The starting design is an 82-residue helical minibinder that lies against a mostly helical face of the transcriptional regulatory protein BtsR. Its third helix makes most of the contact, with the first helix alongside.

Target sequence: MKALIIEDEGAARRRLESFVNDHSDLDLIGSASSGSEAIKLIDSTDSDILLMDIQLKDMTSFEVLNEIKEEYKGTIIFITAYNHFAVKAFEVFALDYVLKPYSEERLFQAVNRSLKHRNPPTKEMYAILESLHFPNKICIPEGKTSHLFENDQIEWIKADGYYCEIHTVEGTMRLIRILLKEVHHLLPDNFIRISRSVVLNKKFVSSFRSDTSETTFVLKSGKEFIGKKSYYNP

Starting binder: SNDRTMTKEQQKLLKELLAEIEEAIVELKKNGADPKDIKELEDLVSRIRATPYSEYLKIMYLLFKLVFLVERVIKEVAEMNQ

Backbone model:
């Protein structure tokens, strides 16, 4: 099997290269010391397995996997310093991992286990992990597609049947097939649901006016929305 | 989105992990963790348990949010007690 190594720390990279060269089932065809190198390397080669450190000096490996031209179809083994609970979450979703620090025996067992099951994660799964690593990134899944936004890109969201209208600060709109309650669960705490049909980004609220049951929110763009106090805790 | 439903094995692993995290939350309360953090952890556990297994990506998002938060709170409590 053709292997790539993505690891920015020189001694760790050499250790992985030595392991792969000693493994009878693996053939090392390249290594990268950065996320930008990794994207080019993955796009320009036909590999079967990636050994990837999660945190690279320029980006995360999740961002690498989201930026490559095609969805990676091979086996991916993440090398991580994440603690006990995060590692168990990887297991729940069949994401293959090796916890740092690792022995060669531990790495060998992880590689052999990963080669036995072939259900690679999707770009949607990696986009979710990227969004959680960078709290200003938002991933909204739709079918086989993931919609990526910066937190400060989304101004307000409106329900439209089985769809949500995602309104940006630039004045553009993206229609995404997702229920408002589902998208709200994916959003950071600066997004507040103010009615059955509307979620606002608090970063863009310029003023508000309340009476006994309703609040009028005025956005920096000049847009106005009426919210019901039953939907939010101001 | 991926149209997967969690397999029975994934459901078992999820239930075991949530139970382990609930035990960790009890220990964090005893060790003086910020009540706001405890409330957020408990809310995330409740939201995951209320989410249908057919909502695979939503469960994934909530679970990773939960585990990253609990790991952060554990580290903060350990540093506070040095």
């Amino acid at each position: 099997m053709k292997a790539l190594i993505i690891e920015d720390e020189g001694a760790a990279r050499r250790r992985l290269e030595s392991f792969v060269n000693d493994h009878s089932d693996l053939d090392l065809i390249g290594s990268a010391s950065s996320g930008s190198e990794a994207i080019k390397l993955i796009d320009s080669t036909d590999s079967d397995i990636l050994l990837m450190d999660i945190q690279l000096k320029d980006m995360t490996s999740f961002e690498v996997l989201n930026e490559i031209k095609e969805e990676y179809k091979g086996t991916i083994i993440f090398i991580t310093a994440y603690n006990h609970f995060a590692v168990k979450a990887f297991e729940v979703f069949a994401l293959d991992y090796v916890l740092k620090p690792y022995s060669e025996e531990r790495l060998f067992q992880a590689v052999n286990r990963s080669l036995k099951h072939r259900n690679p994660p999707t770009k949607e799964m990696y986009a979710i992990l990227e969004s959680l690593h960078f709290p200003n990134k938002i991933c909204i899944p739709e079918g086989k597609t993931s919609h990526l936004f910066e937190n400060d890109q989304i101004e307000w969201i409106k329900a439209d049947g089985y769809y949500c209208e995602i309104h940006t600060v630039e004045g553009t709109m993206r229609l995404i097939r997702i229920l408002l309650k589902e998208v709200h669960h994916l959003l950071p705490d600066n997004f507040i649901r103010i009615s059955r049909s509307v979620v606002l980004n608090k970063k863009f609220v310029s003023s508000f006016r309340s009476d006994t049951s309703e609040t009028t929110f005025v956005l920096k763009s000049g847009k106005e929305f009426i919210g019901k106090k039953s939907y939010y805790n101001p | 989105s991926n149209d997967r439903t969690m397999t029975k094995e994934q459901q078992k692993l999820l239930k075991e992990l949530l139970a382990e995290i609930e035990e960790a939350i009890v220990e964090l309360k005893k060790n003086g963790a910020d009540p706001k953090d405890i409330k957020e952890l408990e809310d995330l556990v409740s939201r995951i348990r209320a989410t249908p297994y057919s909502e695979y990506l939503k469960i994934m998002y909530l679970l990773f949010k939960l585990v990253f938060l609990v790991e952060r709170v554990i580290k903060e409590v350990a540093e506070m007690n040095q």

On the third helix, Met60, Leu63 and Phe64 meet a hydrophobic patch around the target's Phe93, while Val67, Phe68 and Glu71 continue toward the target's Tyr82 to Ala86. The first helix touches the target's Phe85, Lys88 and Val92. All structures and binding outcomes here are computed, not measured.

The first mutant has tryptophan in place of Met60 and isoleucine in place of Leu62, and judged against the starting design, it is predicted to bind better. Met60 touches the target's Phe93, Met125 and Leu129. Tryptophan keeps these, reaches Leu95, Pro121 and Ile128, and hydrogen-bonds to the Met125 backbone. Position 62 makes no lasting contact either way. Fuller coverage of the patch is the likely explanation, though the edits are not tested separately. Both carry forward into the current lead.

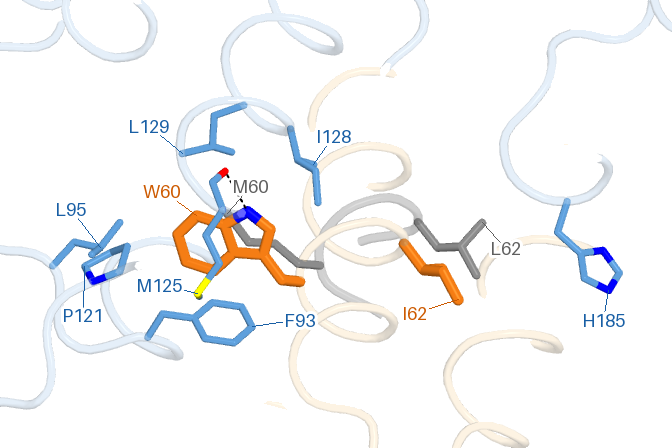
Trp60 and Ile62 replace methionine and leucine, with old side chains gray, new ones orange, and target residues such as Phe93, Met125 and Ile128 blue. Each close-up shows one of several predicted models, with close polar atoms joined by dashes; the text goes by what most predictions agree on, which may be fewer bonds.

Tryptophan in place of Leu13, with tyrosine in place of Phe64, is a large predicted loss for binding. In the current lead, Leu13 touches the target's Val92, and Phe64 nestles among Ala89, Phe90, Phe93 and Leu129. The mutant cannot be placed reliably, so its contacts are unknown. Burying a hydroxyl at 64 could be costly, but the bulky tryptophan is also a suspect.

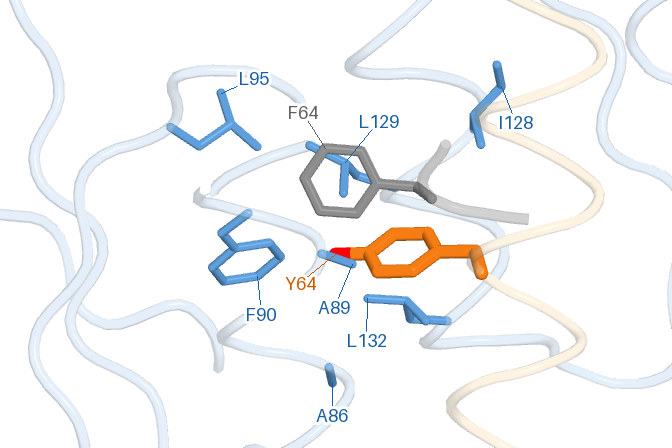
Tyrosine replacing Phe64, shown with target Ala89, Phe90 and Leu129.

For this binder, tyrosine in place of Leu57 plus glutamate in place of Phe68 is expected to hinder binding severely. Tyr57 hydrogen-bonds to the target's Thr122 and Glu124 but gives up leucine's contacts with Met125, Ile128 and Pro141. Glu68 only grazes the target's Leu132, whereas phenylalanine also covers Tyr82 and Ala86. The new hydrogen bonds apparently cannot repay the lost hydrophobic contact.

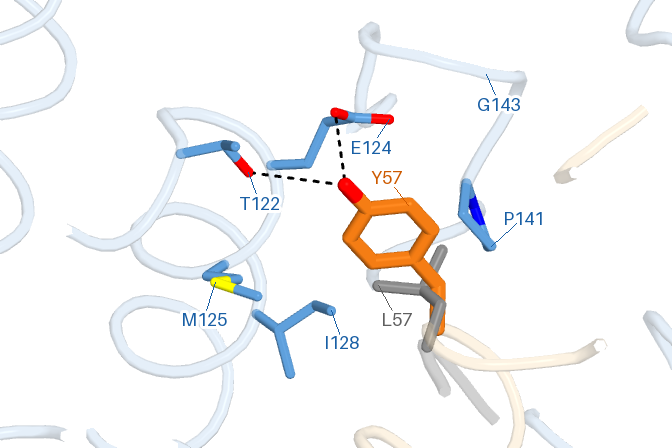
Tyrosine replacing Leu57, shown with target Thr122, Glu124, Met125 and Ile128.

Put simply, glutamate in place of Tyr56 and tyrosine in place of Lys65 make the modelled binder stick much less tightly. Position 56 still touches the target's Phe93 and Met125, and 65 still touches Leu132, so the partners alone don't explain it. A carboxylate may suit that greasy surface poorly, and the binder's Arg4 also loses its hydrogen bonds to the target's Asn119 and Pro120.

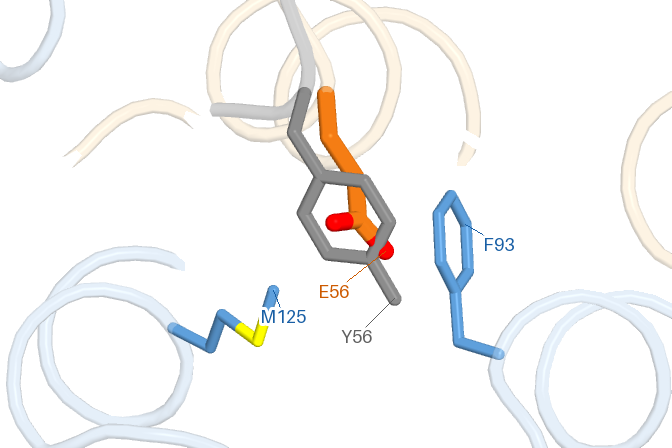
Glutamate replacing Tyr56 by target Phe93 and Met125, with the old binder overlaid on the new pose.

So here's the deal with methionine in place of both Trp60 and Phe68: the mutant is predicted to bind worse. Met60 falls back to its original contacts, losing the target's Leu95, Pro121 and Ile128 and the backbone hydrogen bond. Met68 leaves the target's Tyr82 and Ala86 and merely brushes Leu132. Flexible chains seem to cover less than the rings do, though the blame can't be divided.

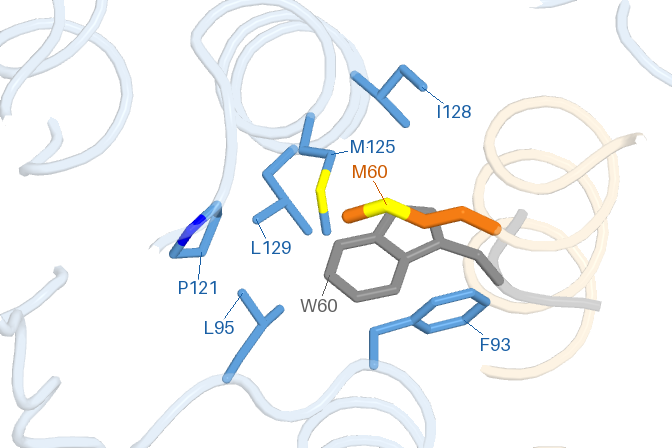
Methionine replacing Trp60, shown with target Phe93, Leu95, Pro121 and Met125.

Judged against the current lead, phenylalanine in place of Leu13 with leucine in place of Phe68 confers diminished predicted binding. Phe13 touches the target's Val92 just as leucine does. Leu68 retains the target's Leu132 but misses Tyr82 and Ala86, and the binder's Tyr61 and Lys65 slip off Leu132. Being hydrophobic may not be enough at 68 without the ring's reach.

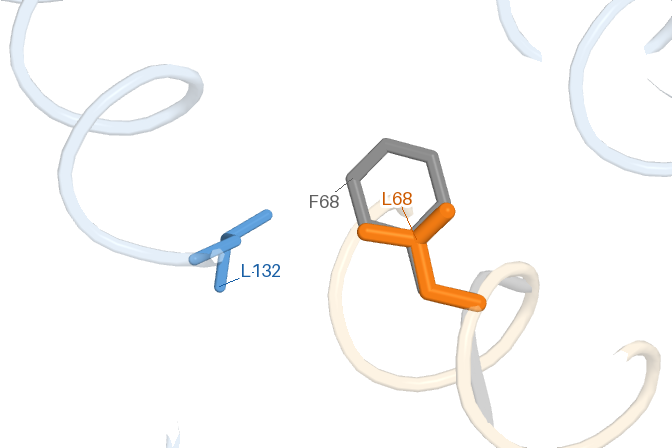
Leucine replacing Phe68 by target Leu132, with the old binder overlaid on the new pose.

Lysine in place of Tyr56, paired with phenylalanine in place of Trp60, is a computed loss for binding. Lys56 keeps the target's Phe93 but drops Met125. Phe60 covers much of tryptophan's patch, yet misses the target's Leu95 and Pro121 and has no ring NH to donate to the Met125 backbone. The binder's Arg4 again loses its hydrogen bonds, as in the other mutant lacking Tyr56.

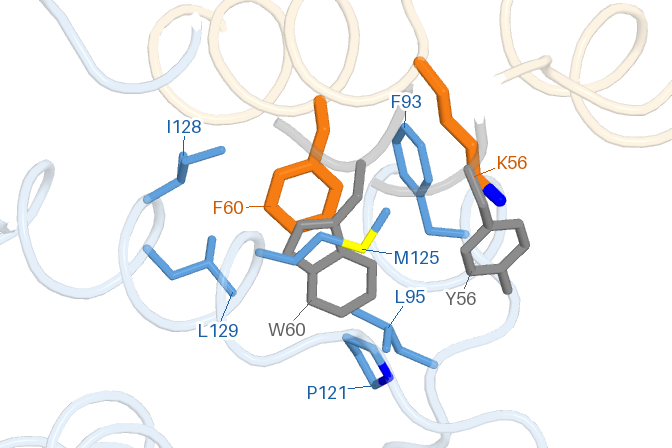
Phe60 and Lys56 replace tryptophan and tyrosine, shown with target Phe93, Met125 and Ile128.

For this binder, lysine in place of Leu13 and aspartate in place of Lys58 are predicted to help binding. Lys13 preserves the contact with the target's Val92. Lys58 only skims the target's Glu182 and His185, whereas aspartate forms a salt bridge with Lys181 and a hydrogen bond to His185. The binder's Glu55 now pairs with Lys181 too, and Phe68 gains the target's His133. Better charge matching is a plausible cause, though not an isolated one. Both edits join the current lead.

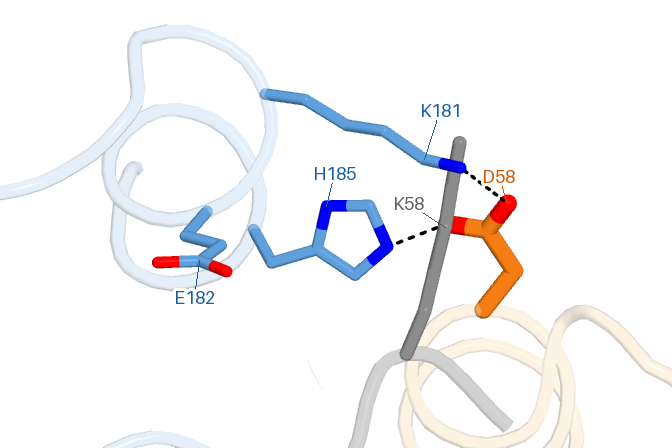
Aspartate replacing Lys58, shown with target Lys181, Glu182 and His185.

Put simply, histidine in place of Leu63 is expected to make this binder stick far less tightly. It keeps leucine's partners, the target's Ala89, Val92 and Phe93, and even hydrogen-bonds to the Ala89 backbone. However, the binder's Phe68 comes away from the target's Tyr82 and Ala86. A polar ring in this nonpolar spot probably costs more than its hydrogen bond returns.

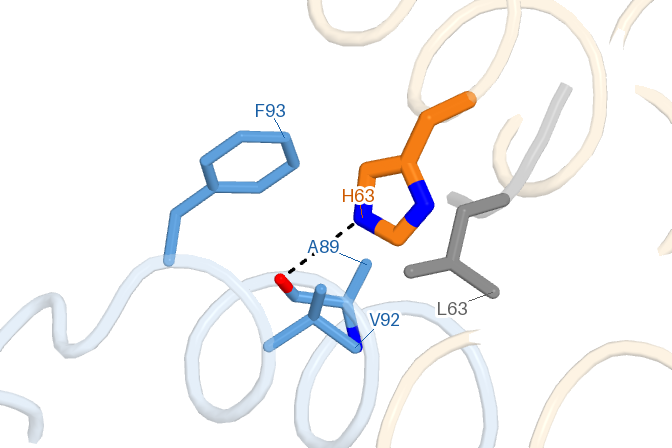
Histidine replacing Leu63, shown with target Ala89, Val92 and Phe93.

With arginine in place of Lys13 and serine in place of Tyr61, the deal is that predicted binding stays about the same. Arg13 remains on the target's Val92 and adds a hydrogen bond to the Glu91 backbone. Ser61 keeps the target's Ile128 but loses tyrosine's contact with His185. Either both positions are tolerant or the effects cancel. Neither edit is kept.

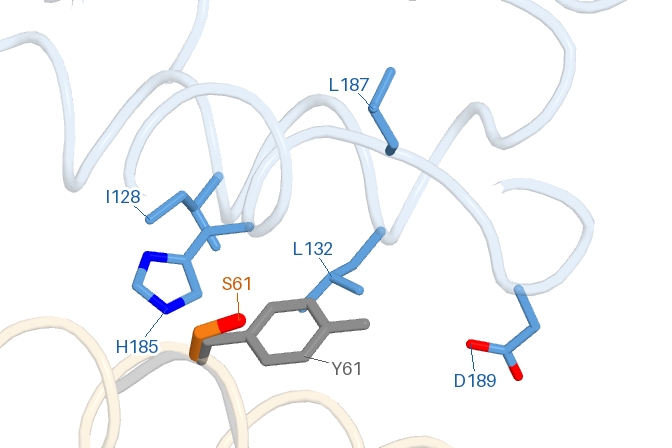
Serine replacing Tyr61, shown with target Ile128, Leu132 and His185.

Judged against the current lead, aspartate in place of Glu71 confers improved binding in the model. Both acids touch the target's Asn83 and Phe85 and hydrogen-bond to the Phe85 backbone, but aspartate also bonds to the Ala86 backbone. The shorter chain likely positions its carboxylate better for the backbone NH groups exposed at the start of this target helix. Elsewhere, the binder's Tyr61 gains a hydrogen bond to the target's Asp189. Asp71 goes into the current lead.

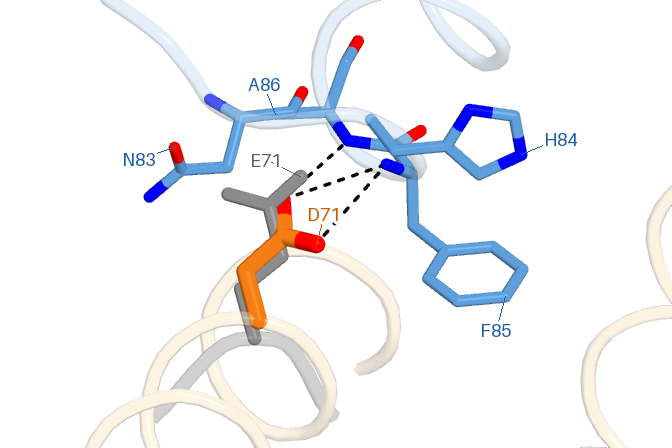
Aspartate replacing Glu71, shown with target Asn83, Phe85 and Ala86.

Threonine in place of Ile74 is predicted to be roughly binding-neutral. Isoleucine touches the target's Phe85, while threonine has no persistent partner. Several other binder residues surround that ring, which may make this contact dispensable. The current lead keeps Ile74.

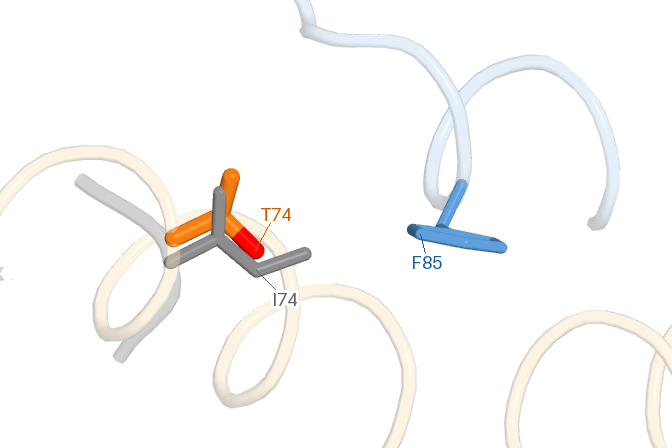
Threonine replacing Ile74, shown with target Phe85.

For this binder, lysine in place of Leu17 together with serine in place of Asp71 greatly hinders predicted binding. Leu17 lies against the target's Phe85 and Lys88, and Asp71 supplies the backbone hydrogen bonds just described. No dependable binding position emerges for the mutant. Putting a positive charge near Lys88 or removing the carboxylate could each be responsible.

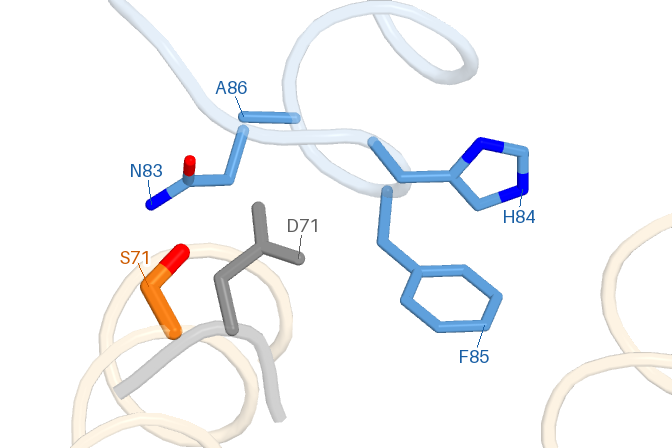
Serine replacing Asp71 near target Asn83 to Ala86, with the mutant overlaid on the earlier design's pose.

Put simply, glutamate in place of Leu63 makes the modelled binder stick much less tightly. It still sits against the target's Ala89, Val92 and Phe93, while the binder's Leu17 and Glu20 lose touch with the target's Phe85. Burying a charge is the likely penalty. Together with the histidine result, this suggests that 63 needs a nonpolar side chain.

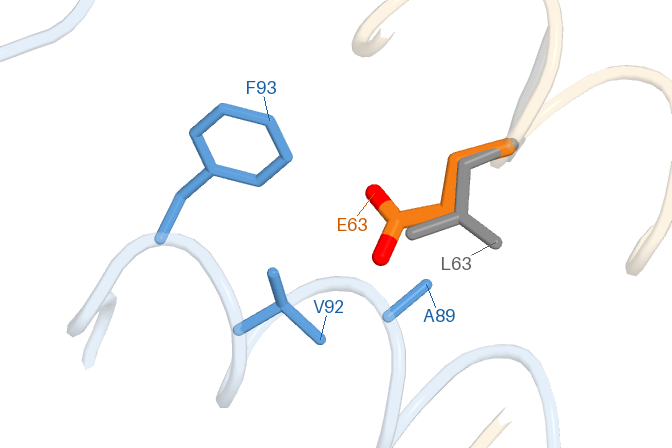
Glutamate replacing Leu63, shown with target Ala89, Val92 and Phe93.

As for histidine in place of Asn2, the mutant is expected to bind about the same. Asn2, in the binder's N-terminal loop, makes only glancing contact with the target's Thr122, Glu124 and Glu182, and histidine finds no stable partner. There is apparently little to lose here, and the edit is not kept.

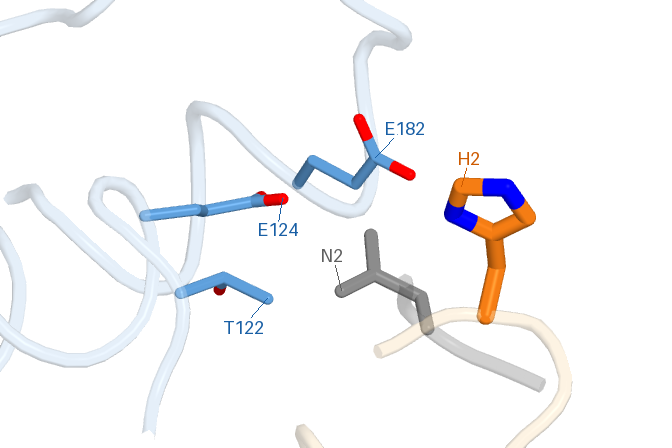
Histidine replacing Asn2, shown with target Thr122, Glu124 and Glu182.

The best design overall carries Lys13, Asp58, Trp60, Ile62 and Asp71. It is predicted to bind far better than the start, and its interface is modelled with confidence.

Final binder: SNDRTMTKEQQKKLKELLAEIEEAIVELKKNGADPKDIKELEDLVSRIRATPYSEYLDIWYILFKLVFLVDRVIKEVAEMNQ

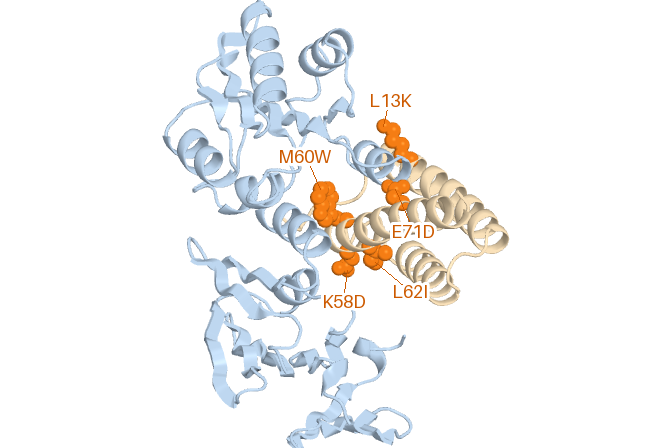
The whole final complex, with the target pale blue, the binder pale orange, and side chains that differ from the start as orange spheres.

For this target, the predictions favor a hydrophobic stripe along the binder's third helix with acids near either end. The firmest evidence, from single edits, supports leucine at 63 against the target's Ala89, Val92 and Phe93, and aspartate at 71 against the backbone of Phe85 and Ala86. Paired edits point to tryptophan at 60, phenylalanine at 64 and 68, tyrosine at 56, leucine at 17 and 57, and aspartate at 58 facing the target's Lys181 and His185. Positions 2 and 74 look forgiving, and 13 accepts lysine or arginine. The predictions argue against shrinking the rings at 60 and 68, and against putting polar or charged groups into the hydrophobic stripe, even when they gain a hydrogen bond.